User: The target is a DUF2218 domain-containing protein from Cyanophyceae.

Target sequence: MNHQPFSTQGSSAAFEKEALKRFRQLTALLPSRCQIYREVWGESTVLTLDFEACPTQLATVKDQAMMLLLVADHLGLAQSLLFRLGPKIEGWINFATTDS

Starting nanobody, numbered sequentially along its chain: QVQLVESGGALVQPGGSLRLSCAASGFTRPILALRWYRQAPGKEREWVAGILDVLDDISYEDSVEGRFTISRDDARNTVYLQMNSLKPEDTAVYYCTKTTFNPGGTILVRYWGQGTQVTVSS

Predicted structure:
């Protein structure tokens, strides 16, 4: 069974802008100074949450990583998240693969 | 064990309608999210519509918004996709997915059905 990253077909500029806005609305607790954007990593696209402007809030937001991933996937933004402090990667989460 | 079974795929004329169903069984933990995907021959699988159960939110891919409606019947443990104003480009195998925690409750797992074929052709 292959359920590797899919096409992010709903990624037109207008779609992405609206989806990112909804991501902030649905996740409620994401700091306004946390920058969010999509990045290409190899053949996959991730949703990056960059805490360079609000580093003390990183740990608290990372405690909600599963919910954030569910929302990102739900909105068609990405199937994995990347947590950053500017150039430094602080975490990565995706859905588990199951063979059963 | 866990099973998702899609049904309702058929051959239909452009402009027609279909209702797909996805029946779930064997889930012992709450469903956190559900989503329909589709895959046309020779193309990558693409998301179509979803319900994020934990926040009771619904989302649609751009090309189907206004034409497709996702819904559910909790009593029957079934998810539906009502597809109206069907176009030839909607031709694909449609897959239902559901996300829950693994049996240990520590990671997110997505389960897939086998798919149901929708063909839109004159």
């Amino acid at each position: 069974m292959n359920h590797q990253p899919f096409s992010t077909q709903g990624s037109s500029a207008a779609f992405e802008k609206e989806a990112l806005k909804r991501f902030r609305q649905l996740t409620a607790l994401l700091p306004s100074r946390c920058q969010i954007y999509r990045e290409v990593w190899g053949e996959s696209t991730v949703l990056t949450l960059d805490f360079e402007a609000c580093p003390t809030q990183l740990a608290t937001v990372k405690d909600q990583a599963m919910m954030l991933l569910l929302v990102a996937d739900h909105l068609g933004l990405a199937q994995s998240l990347l947590f950053r402090l500017g150039p430094k990667i602080e975490g990565w989460i995706n859905f588990a693969t199951t063979d059963s | 064990q866990v099973q998702l079974v899609e049904s309702g795929g058929a051959l239909v004329q452009p402009g027609g309608s279909l209702r797909l169903s996805c029946a779930a069984s064997g889930f012992t933990r709450p469903i956190l999210a559900l989503r329909w995907y589709r895959q046309a021959p020779g193309k990558e699988r693409e998301w179509v519509a979803g319900i994020l159960d934990v926040l009771d939110d619904i989302s649609y891919e751009d090309s189907v918004e206004g034409r497709f409606t996702i819904s559910r019947d909790d009593a029957r443990n079934t998810v539906y996709l009502q597809m109206n104003s069907l176009k030839p480009e909607d031709t694909a195998v449609y897959y239902c997915t559901k996300t829950t925690f693994n049996p240990g409750g520590t990671i997110l797992v997505r389960y897939w059905g086998q798919g149901t074929q929708v063909t839109v052709s004159s």

Advisor: All the structures and changes in binding discussed here are computed, not measured.

User: The first step makes R35D in CDR1 and S59K in CDR2. R35 forms a salt bridge with target D73 and hydrogen-bonds to its backbone, while S59 bonds to the backbone of target H74. What is your verdict: a help, a hindrance, or neither?

Advisor: A large predicted hindrance, and the variant cannot be placed reliably on the target. D35 probably repels D73, and lysine may be too long to replace serine's hydrogen bond.

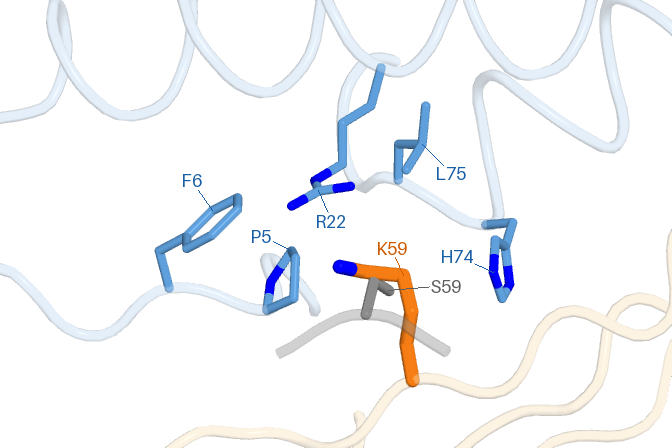
S59K is shown near target P5, F6, R22, H74 and L75, with the old side chain gray, the new one orange and target residues blue. Dashes in these pictures mark polar contacts in a single prediction; some don't hold up in repeat predictions, and the text doesn't count them.

User: In CDR2, L52 rests against target L70, V71 and H74, and L55 against target L26. By your best estimate, does L52F with L55I strengthen, weaken or preserve binding?

Advisor: Weakens it, by this estimate. Both new residues keep the same partners, and binder S59 gains a hydrogen bond to target R22, so the contacts do not explain the loss.

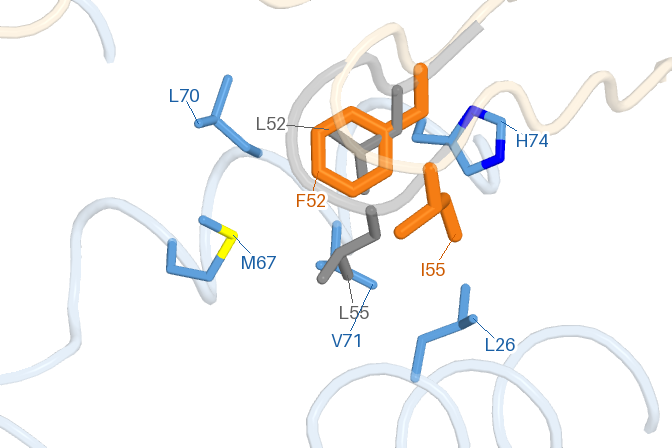
L52F and L55I are shown with target L26, L70, V71 and H74.

User: Is predicted binding enhanced by G50Q with R110N? G50 in CDR2 grazes target H74, while R110 in CDR3 forms a salt bridge with target D73 and leans on F95.

Advisor: No, it is predicted to be greatly diminished, with no dependable binding arrangement. Neutral asparagine cannot replace the salt bridge, and glutamine may crowd the space beside H74.

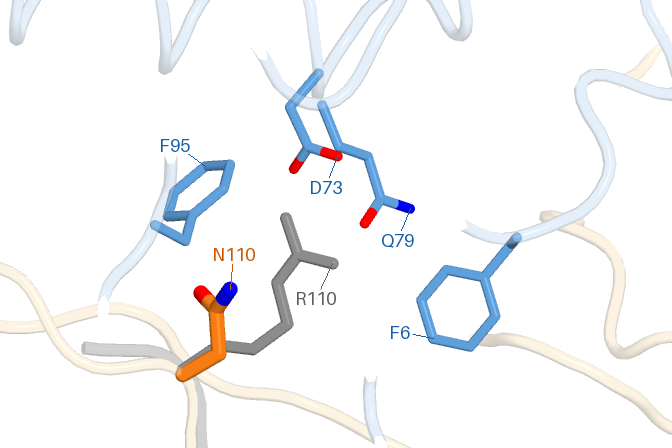
R110N is shown near target D73, Q79 and F95, with the variant laid onto the earlier design's pose.

User: Would L52F with Y111Q be expected to bind less well than the best design so far? L52 meets target L70, V71 and H74, whereas Y111 in CDR3 has no lasting target contact.

Advisor: Yes, far less well in the prediction, which leaves its placement uncertain. L52F fares worse here than with L55I, so losing Y111 may add a cost, perhaps by unsettling CDR3.

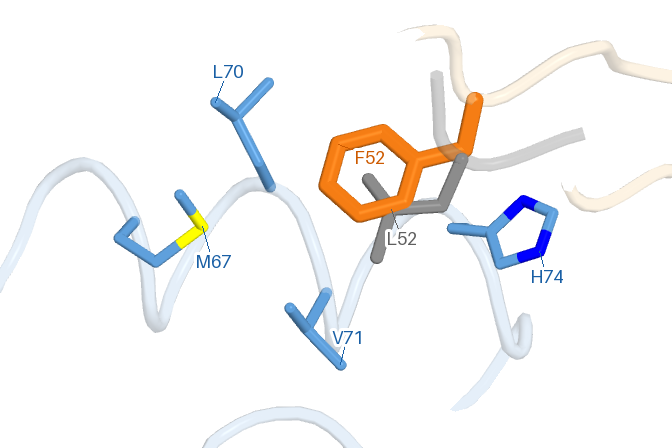
L52F is shown beside target M67, L70, V71 and H74.

User: What is the expected effect of D53V with F101L? D53 in CDR2 has no regular partner on the target, and F101 in CDR3 lies against target M66.

Advisor: They are expected to enhance binding, and both are carried forward. L101 still meets M66, V53 has no steady contact, and the backbone of framework W47 gains a hydrogen bond to target Q9. Leucine may fit the methionine better than a rigid ring does, or removing the charge at 53 may help; the two effects cannot be separated.

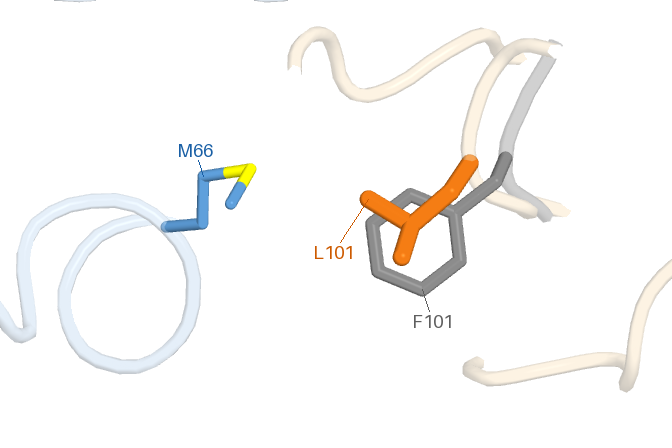
F101L is shown next to target M66.

User: Would you expect L108W with V109N, both in CDR3, to destabilise the complex? L108 nestles among target M66, L69, L70 and F95 and shares a backbone hydrogen bond with A96. V109 only brushes target A96 and T98.

Advisor: Yes, the modelled complex is destabilised. N109 stays peripheral. W108 keeps the A96 bond and adds one to the M66 backbone, but loses L69, while binder L32 loses target L70. The large indole probably fits this hydrophobic patch less neatly than leucine.

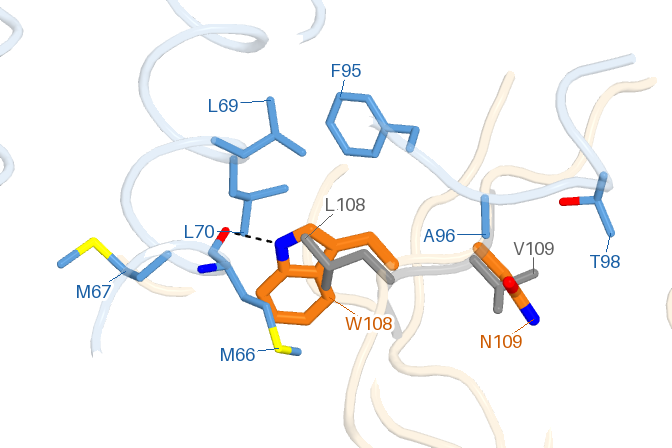
L108W and V109N are shown with target M66, L69, L70, F95, A96 and T98.

User: I58 in CDR2 skims target R22 and H74, and G104 in CDR3 makes no steady contact. Is I58T with G104S a help, a hindrance, or neither?

Advisor: Neither, really, as predicted, so the edits are not kept. T58 skims the same residues and S104 still has no regular partner, which probably explains why small polar side chains are tolerated.

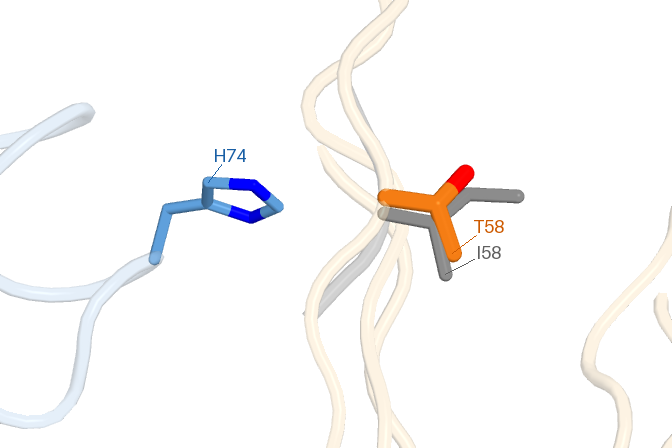
I58T is shown near target H74.

User: Is L32P with Y111K predicted to strengthen, weaken or preserve binding? L32 in CDR1 touches target L70, and in the best design so far Y111 rests on target T98.

Advisor: Weakens it greatly, by this estimate. P32 loses L70, K111 hardly reaches T98, and the hydrogen bonds from binder W47 to target Q9 and from S59 to target H74 disappear. Proline may distort CDR1, while lysine lacks tyrosine's broad ring surface.

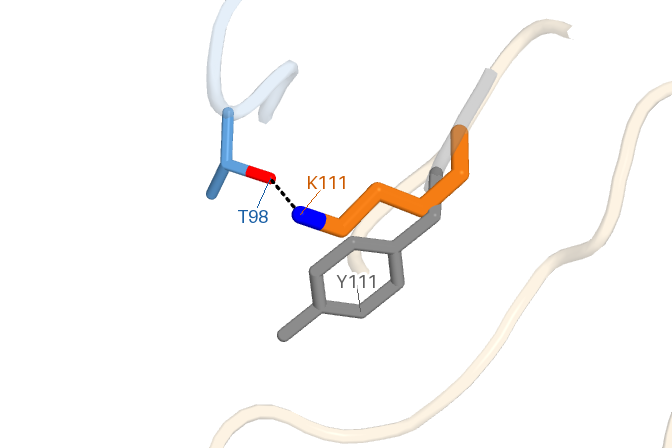
Y111K is shown beside target T98.

User: Is modelled binding enhanced by I31T with I107Q? I31 in CDR1 has no consistent target contact, and I107 in CDR3 lightly touches target M66 and A96.

Advisor: Yes, predicted binding is enhanced, and both edits join the best design so far. Q107 settles against A96, while T31 still has no steady partner. A few contacts lapse, including binder T99 with target F95, so the contacts explain the gain only partly. Polar side chains may suit these peripheral positions better than isoleucine.

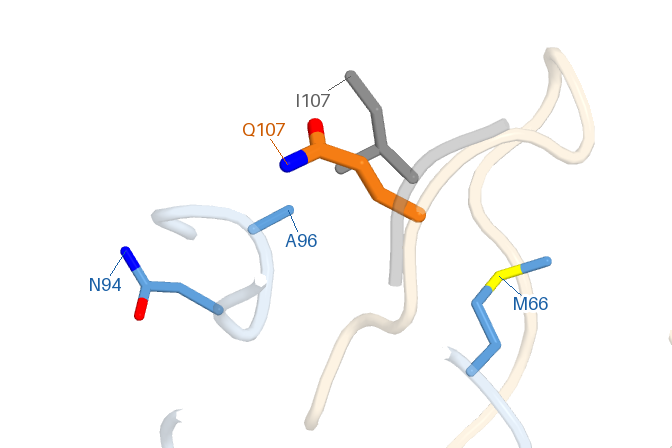
I107Q is shown with target M66, N94 and A96.

User: Is G50I with L52F predicted to bind less well than that design? G50 just reaches target H74, and L52 sits against target L70, V71 and H74.

Advisor: Yes, far less well, as modelled. The binder shifts, I50 still only grazes H74, and F52 loses L70. Binder R35 also loses its hydrogen bonds to the backbones of target D73 and H74. The added bulk probably pushes the binder out of register, which new contacts from its W47 and T99 do not offset.

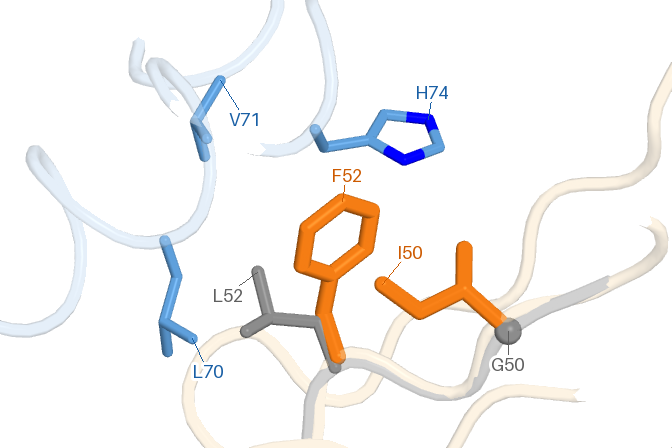
G50I and L52F are shown with target L70, V71 and H74, with the old binder laid onto the new pose.

User: What effect is expected from L55V with L108R? L55 contacts target L26, and L108 contacts target M66, L69, L70 and F95, with its backbone bonded to A96.

Advisor: They are expected to diminish binding sharply, and no trustworthy placement emerges. Arginine likely pays heavily for bringing a charge into a hydrophobic patch, and valine may be too short for L26.

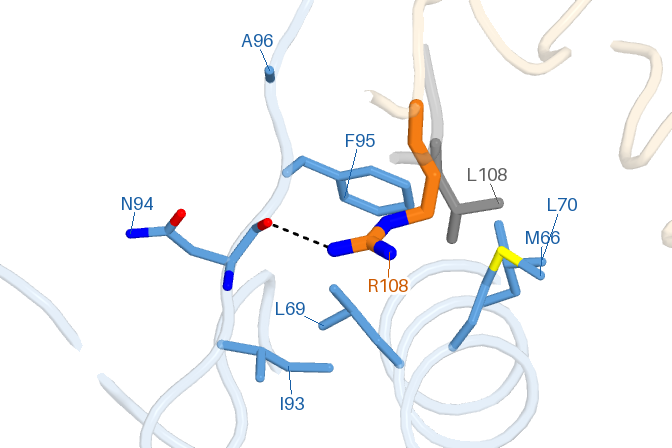
L108R is shown among target M66, L69, L70, F95 and A96.

User: Would you expect L32H with L52I to destabilise the complex? Both leucines touch target L70, and L52 also meets target V71 and H74.

Advisor: Yes, the complex is predicted to be destabilised. H32 and I52 keep those partners, binder Q107 gains hydrogen bonds to target N94, and framework D62 loses target F15. These contacts give no clear cause, though polar histidine or isoleucine's different branching may suit the surface around L70 less well.

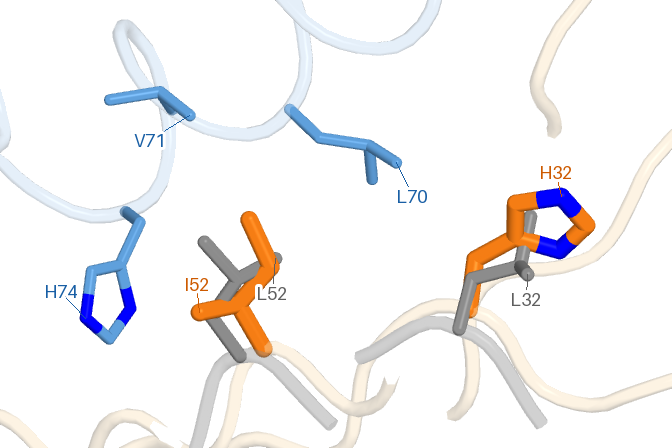
L32H and L52I are shown with target L70, V71 and H74.

User: In CDR2, I51 and I58 both brush target H74, and I58 also brushes target R22. What is your verdict on I51S with I58V?

Advisor: A predicted hindrance. Both new residues still brush H74, but V58 leaves R22, binder R35 loses its bond to the H74 backbone, and binder D62 loses target F15. Position 51 usually faces a nanobody's core, so serine may loosen the support beneath CDR2.

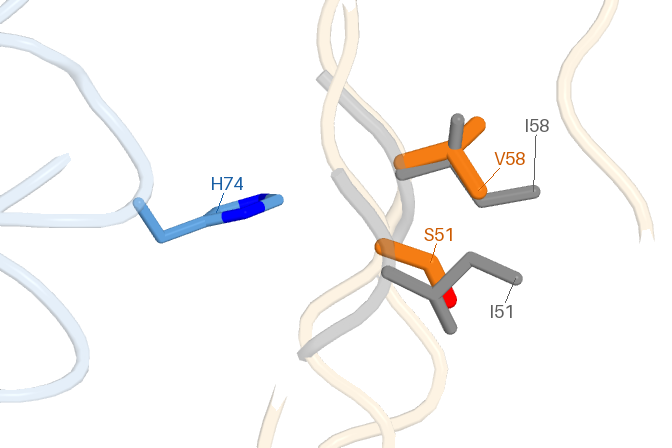
I51S and I58V are shown near target H74.

User: L55 lies against target L26, and L101 against target M66. Would you estimate that L55F with L101F strengthens, weakens or preserves binding?

Advisor: Weakens it substantially, by this estimate. F55 trades L26 for target M67 and V71, and binder V54 loses M67, suggesting that the ring displaces its neighbour. F101 no longer holds M66 steadily. That fits a preference for leucine at 101, although either edit could drive the loss.

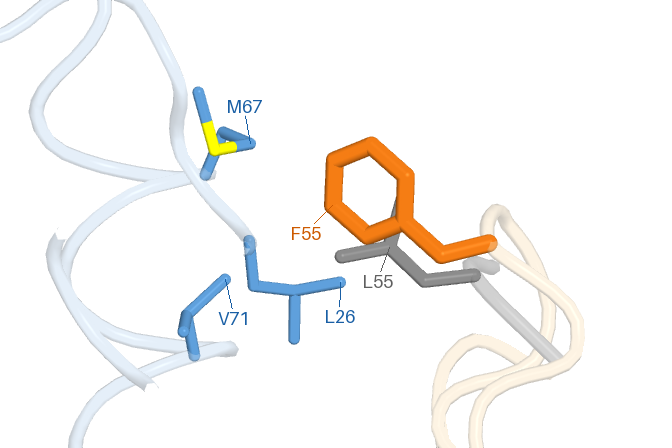
L55F is shown with target L26, M67 and V71.

User: Is L52Q with Q107M expected to enhance binding? L52 is seated on target L70, V71 and H74, and Q107 on target A96.

Advisor: No, computed binding is much diminished. M107 keeps A96, but Q52 retains only H74. Binder V54 also loses target M67, and S59 loses its bond to H74. The likeliest cause is that a polar amide cannot replace leucine against L70 and V71.

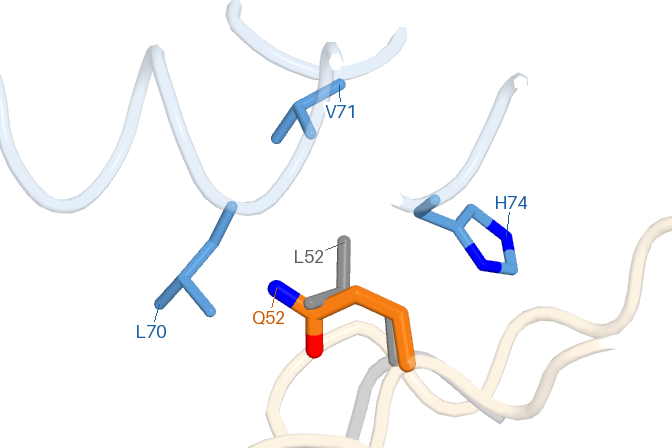
L52Q is shown beside target L70, V71 and H74.

User: Would L108I with R110H be expected to bind less well than the best design so far? L108 occupies the target patch of M66, L69, L70 and F95. R110 pairs with target D73, hydrogen-bonds to Q79 and leans on F95.

Advisor: Yes, it is predicted to bind far less well. I108 loses L69, H110 keeps only F95, and binder R35 and S59 lose their bonds to the backbone of target H74. Histidine, shorter and mostly uncharged, probably cannot reproduce arginine's links to D73 and Q79.

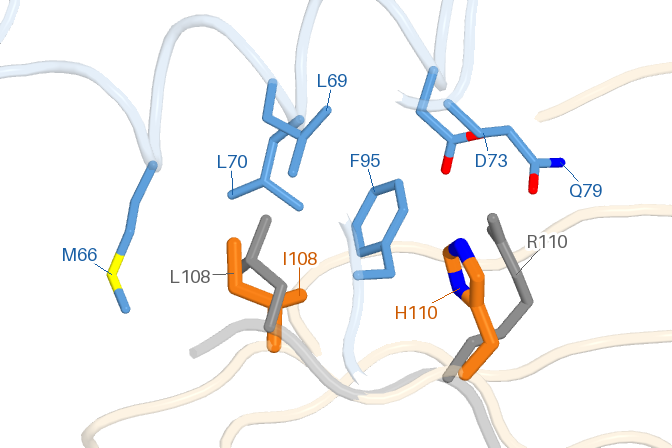
L108I and R110H are shown with target M66, L69, L70, D73, Q79 and F95.

User: Would you expect L101P with Q107P to destabilise the complex? L101 meets target M66, and Q107 meets target A96.

Advisor: Yes, the modelled complex is less stable. The binder moves, P101 loses its hold on M66, and P107 now touches target M66 and I93. Binder T106 and V109 take up A96, but R35 loses its bond to target H74. The prolines probably force CDR3 into a less suitable shape.

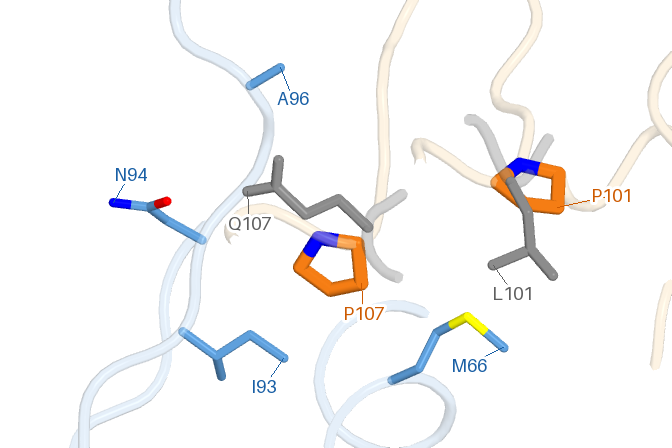
L101P and Q107P are shown with target M66, I93, N94 and A96.

User: Is I58V with L108W a help, a hindrance, or neither? I58 grazes target R22 and H74, while L108 fits among target M66, L69, L70 and F95.

Advisor: A large hindrance, by prediction. V58 grazes only H74, and W108 again loses L69. Binder L32, L101 and R110 lose their contacts with target L70, M66 and F95, respectively. This suggests that tryptophan crowds its neighbours off the patch, though V58 may contribute to the loss.

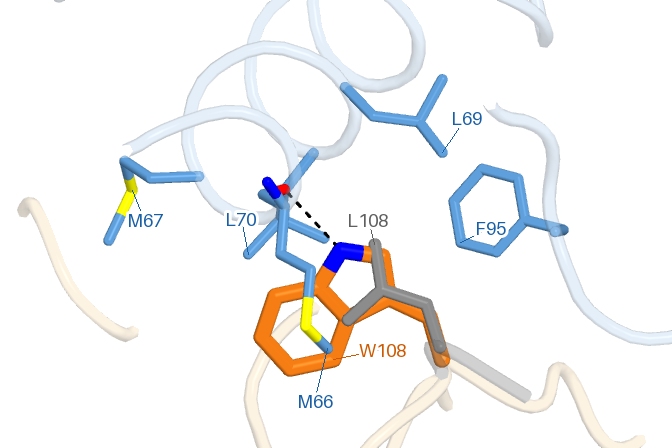
L108W is shown among target M66, M67, L69, L70 and F95.

User: What is your estimate for L55F with L108F? L55 rests on target L26, and L108 on target M66, L69, L70 and F95.

Advisor: Binding weakens, by this estimate. F108 keeps all of leucine's partners, and F55 holds L26 while adding target M67 and V71. However, binder V54 loses M67 and L101 loses M66, so the rings seem to take up space at their neighbours' expense.

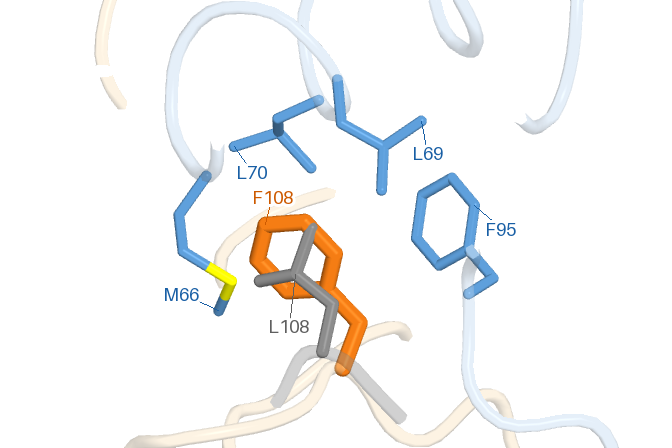
L108F is shown with target M66, L69, L70 and F95.

User: Which design is best overall?

Advisor: The one carrying I31T, D53V, F101L and I107Q. It is predicted to bind far better than the start, with moderate confidence in its modelled interface.

Final sequence: QVQLVESGGALVQPGGSLRLSCAASGFTRPTLALRWYRQAPGKEREWVAGILVVLDDISYEDSVEGRFTISRDDARNTVYLQMNSLKPEDTAVYYCTKTTLNPGGTQLVRYWGQGTQVTVSS

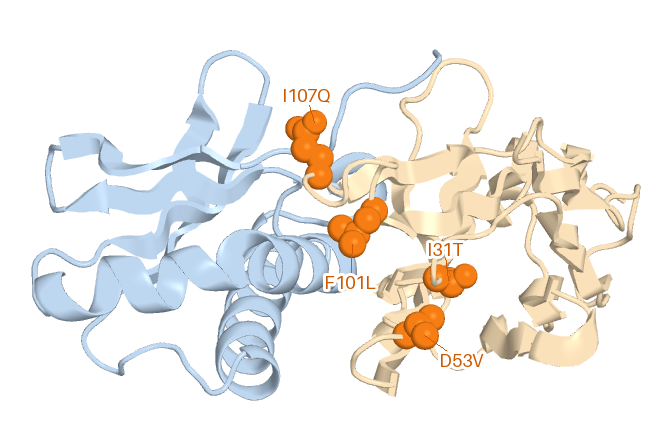
The whole final complex is shown with the target pale blue, the binder pale orange and the side chains that differ from the start as orange spheres.

User: What does this target want from a binder?

Advisor: The predictions favor medium-sized aliphatic side chains against the target helix running through M66, M67, L69, L70 and V71. Binder L32, L52, V54, L101 and L108 cover that surface, with L55 on nearby target L26. L108 also reaches target F95 and pairs its backbone with A96.

Beside this hydrophobic patch, they favor matched charges and hydrogen bonds. Binder R35 and R110 both pair with target D73, binder D57 pairs with target R22, and binder R35, D57 and S59 hydrogen-bond to target H74. Framework W47 and D62 add contact with target F15. Polar residues are accepted at the binder's margins, as with T31 and Q107.

Because the edits come in pairs, preferences at single positions are inferences. With that limit, the predictions favor keeping G50 small and I51 hydrophobic. They argue against aromatic rings at binder positions 52, 55 and 108, polar or charged residues at 32, 52 and 108, prolines at the contacting loop positions tried, and replacing either arginine that holds target D73.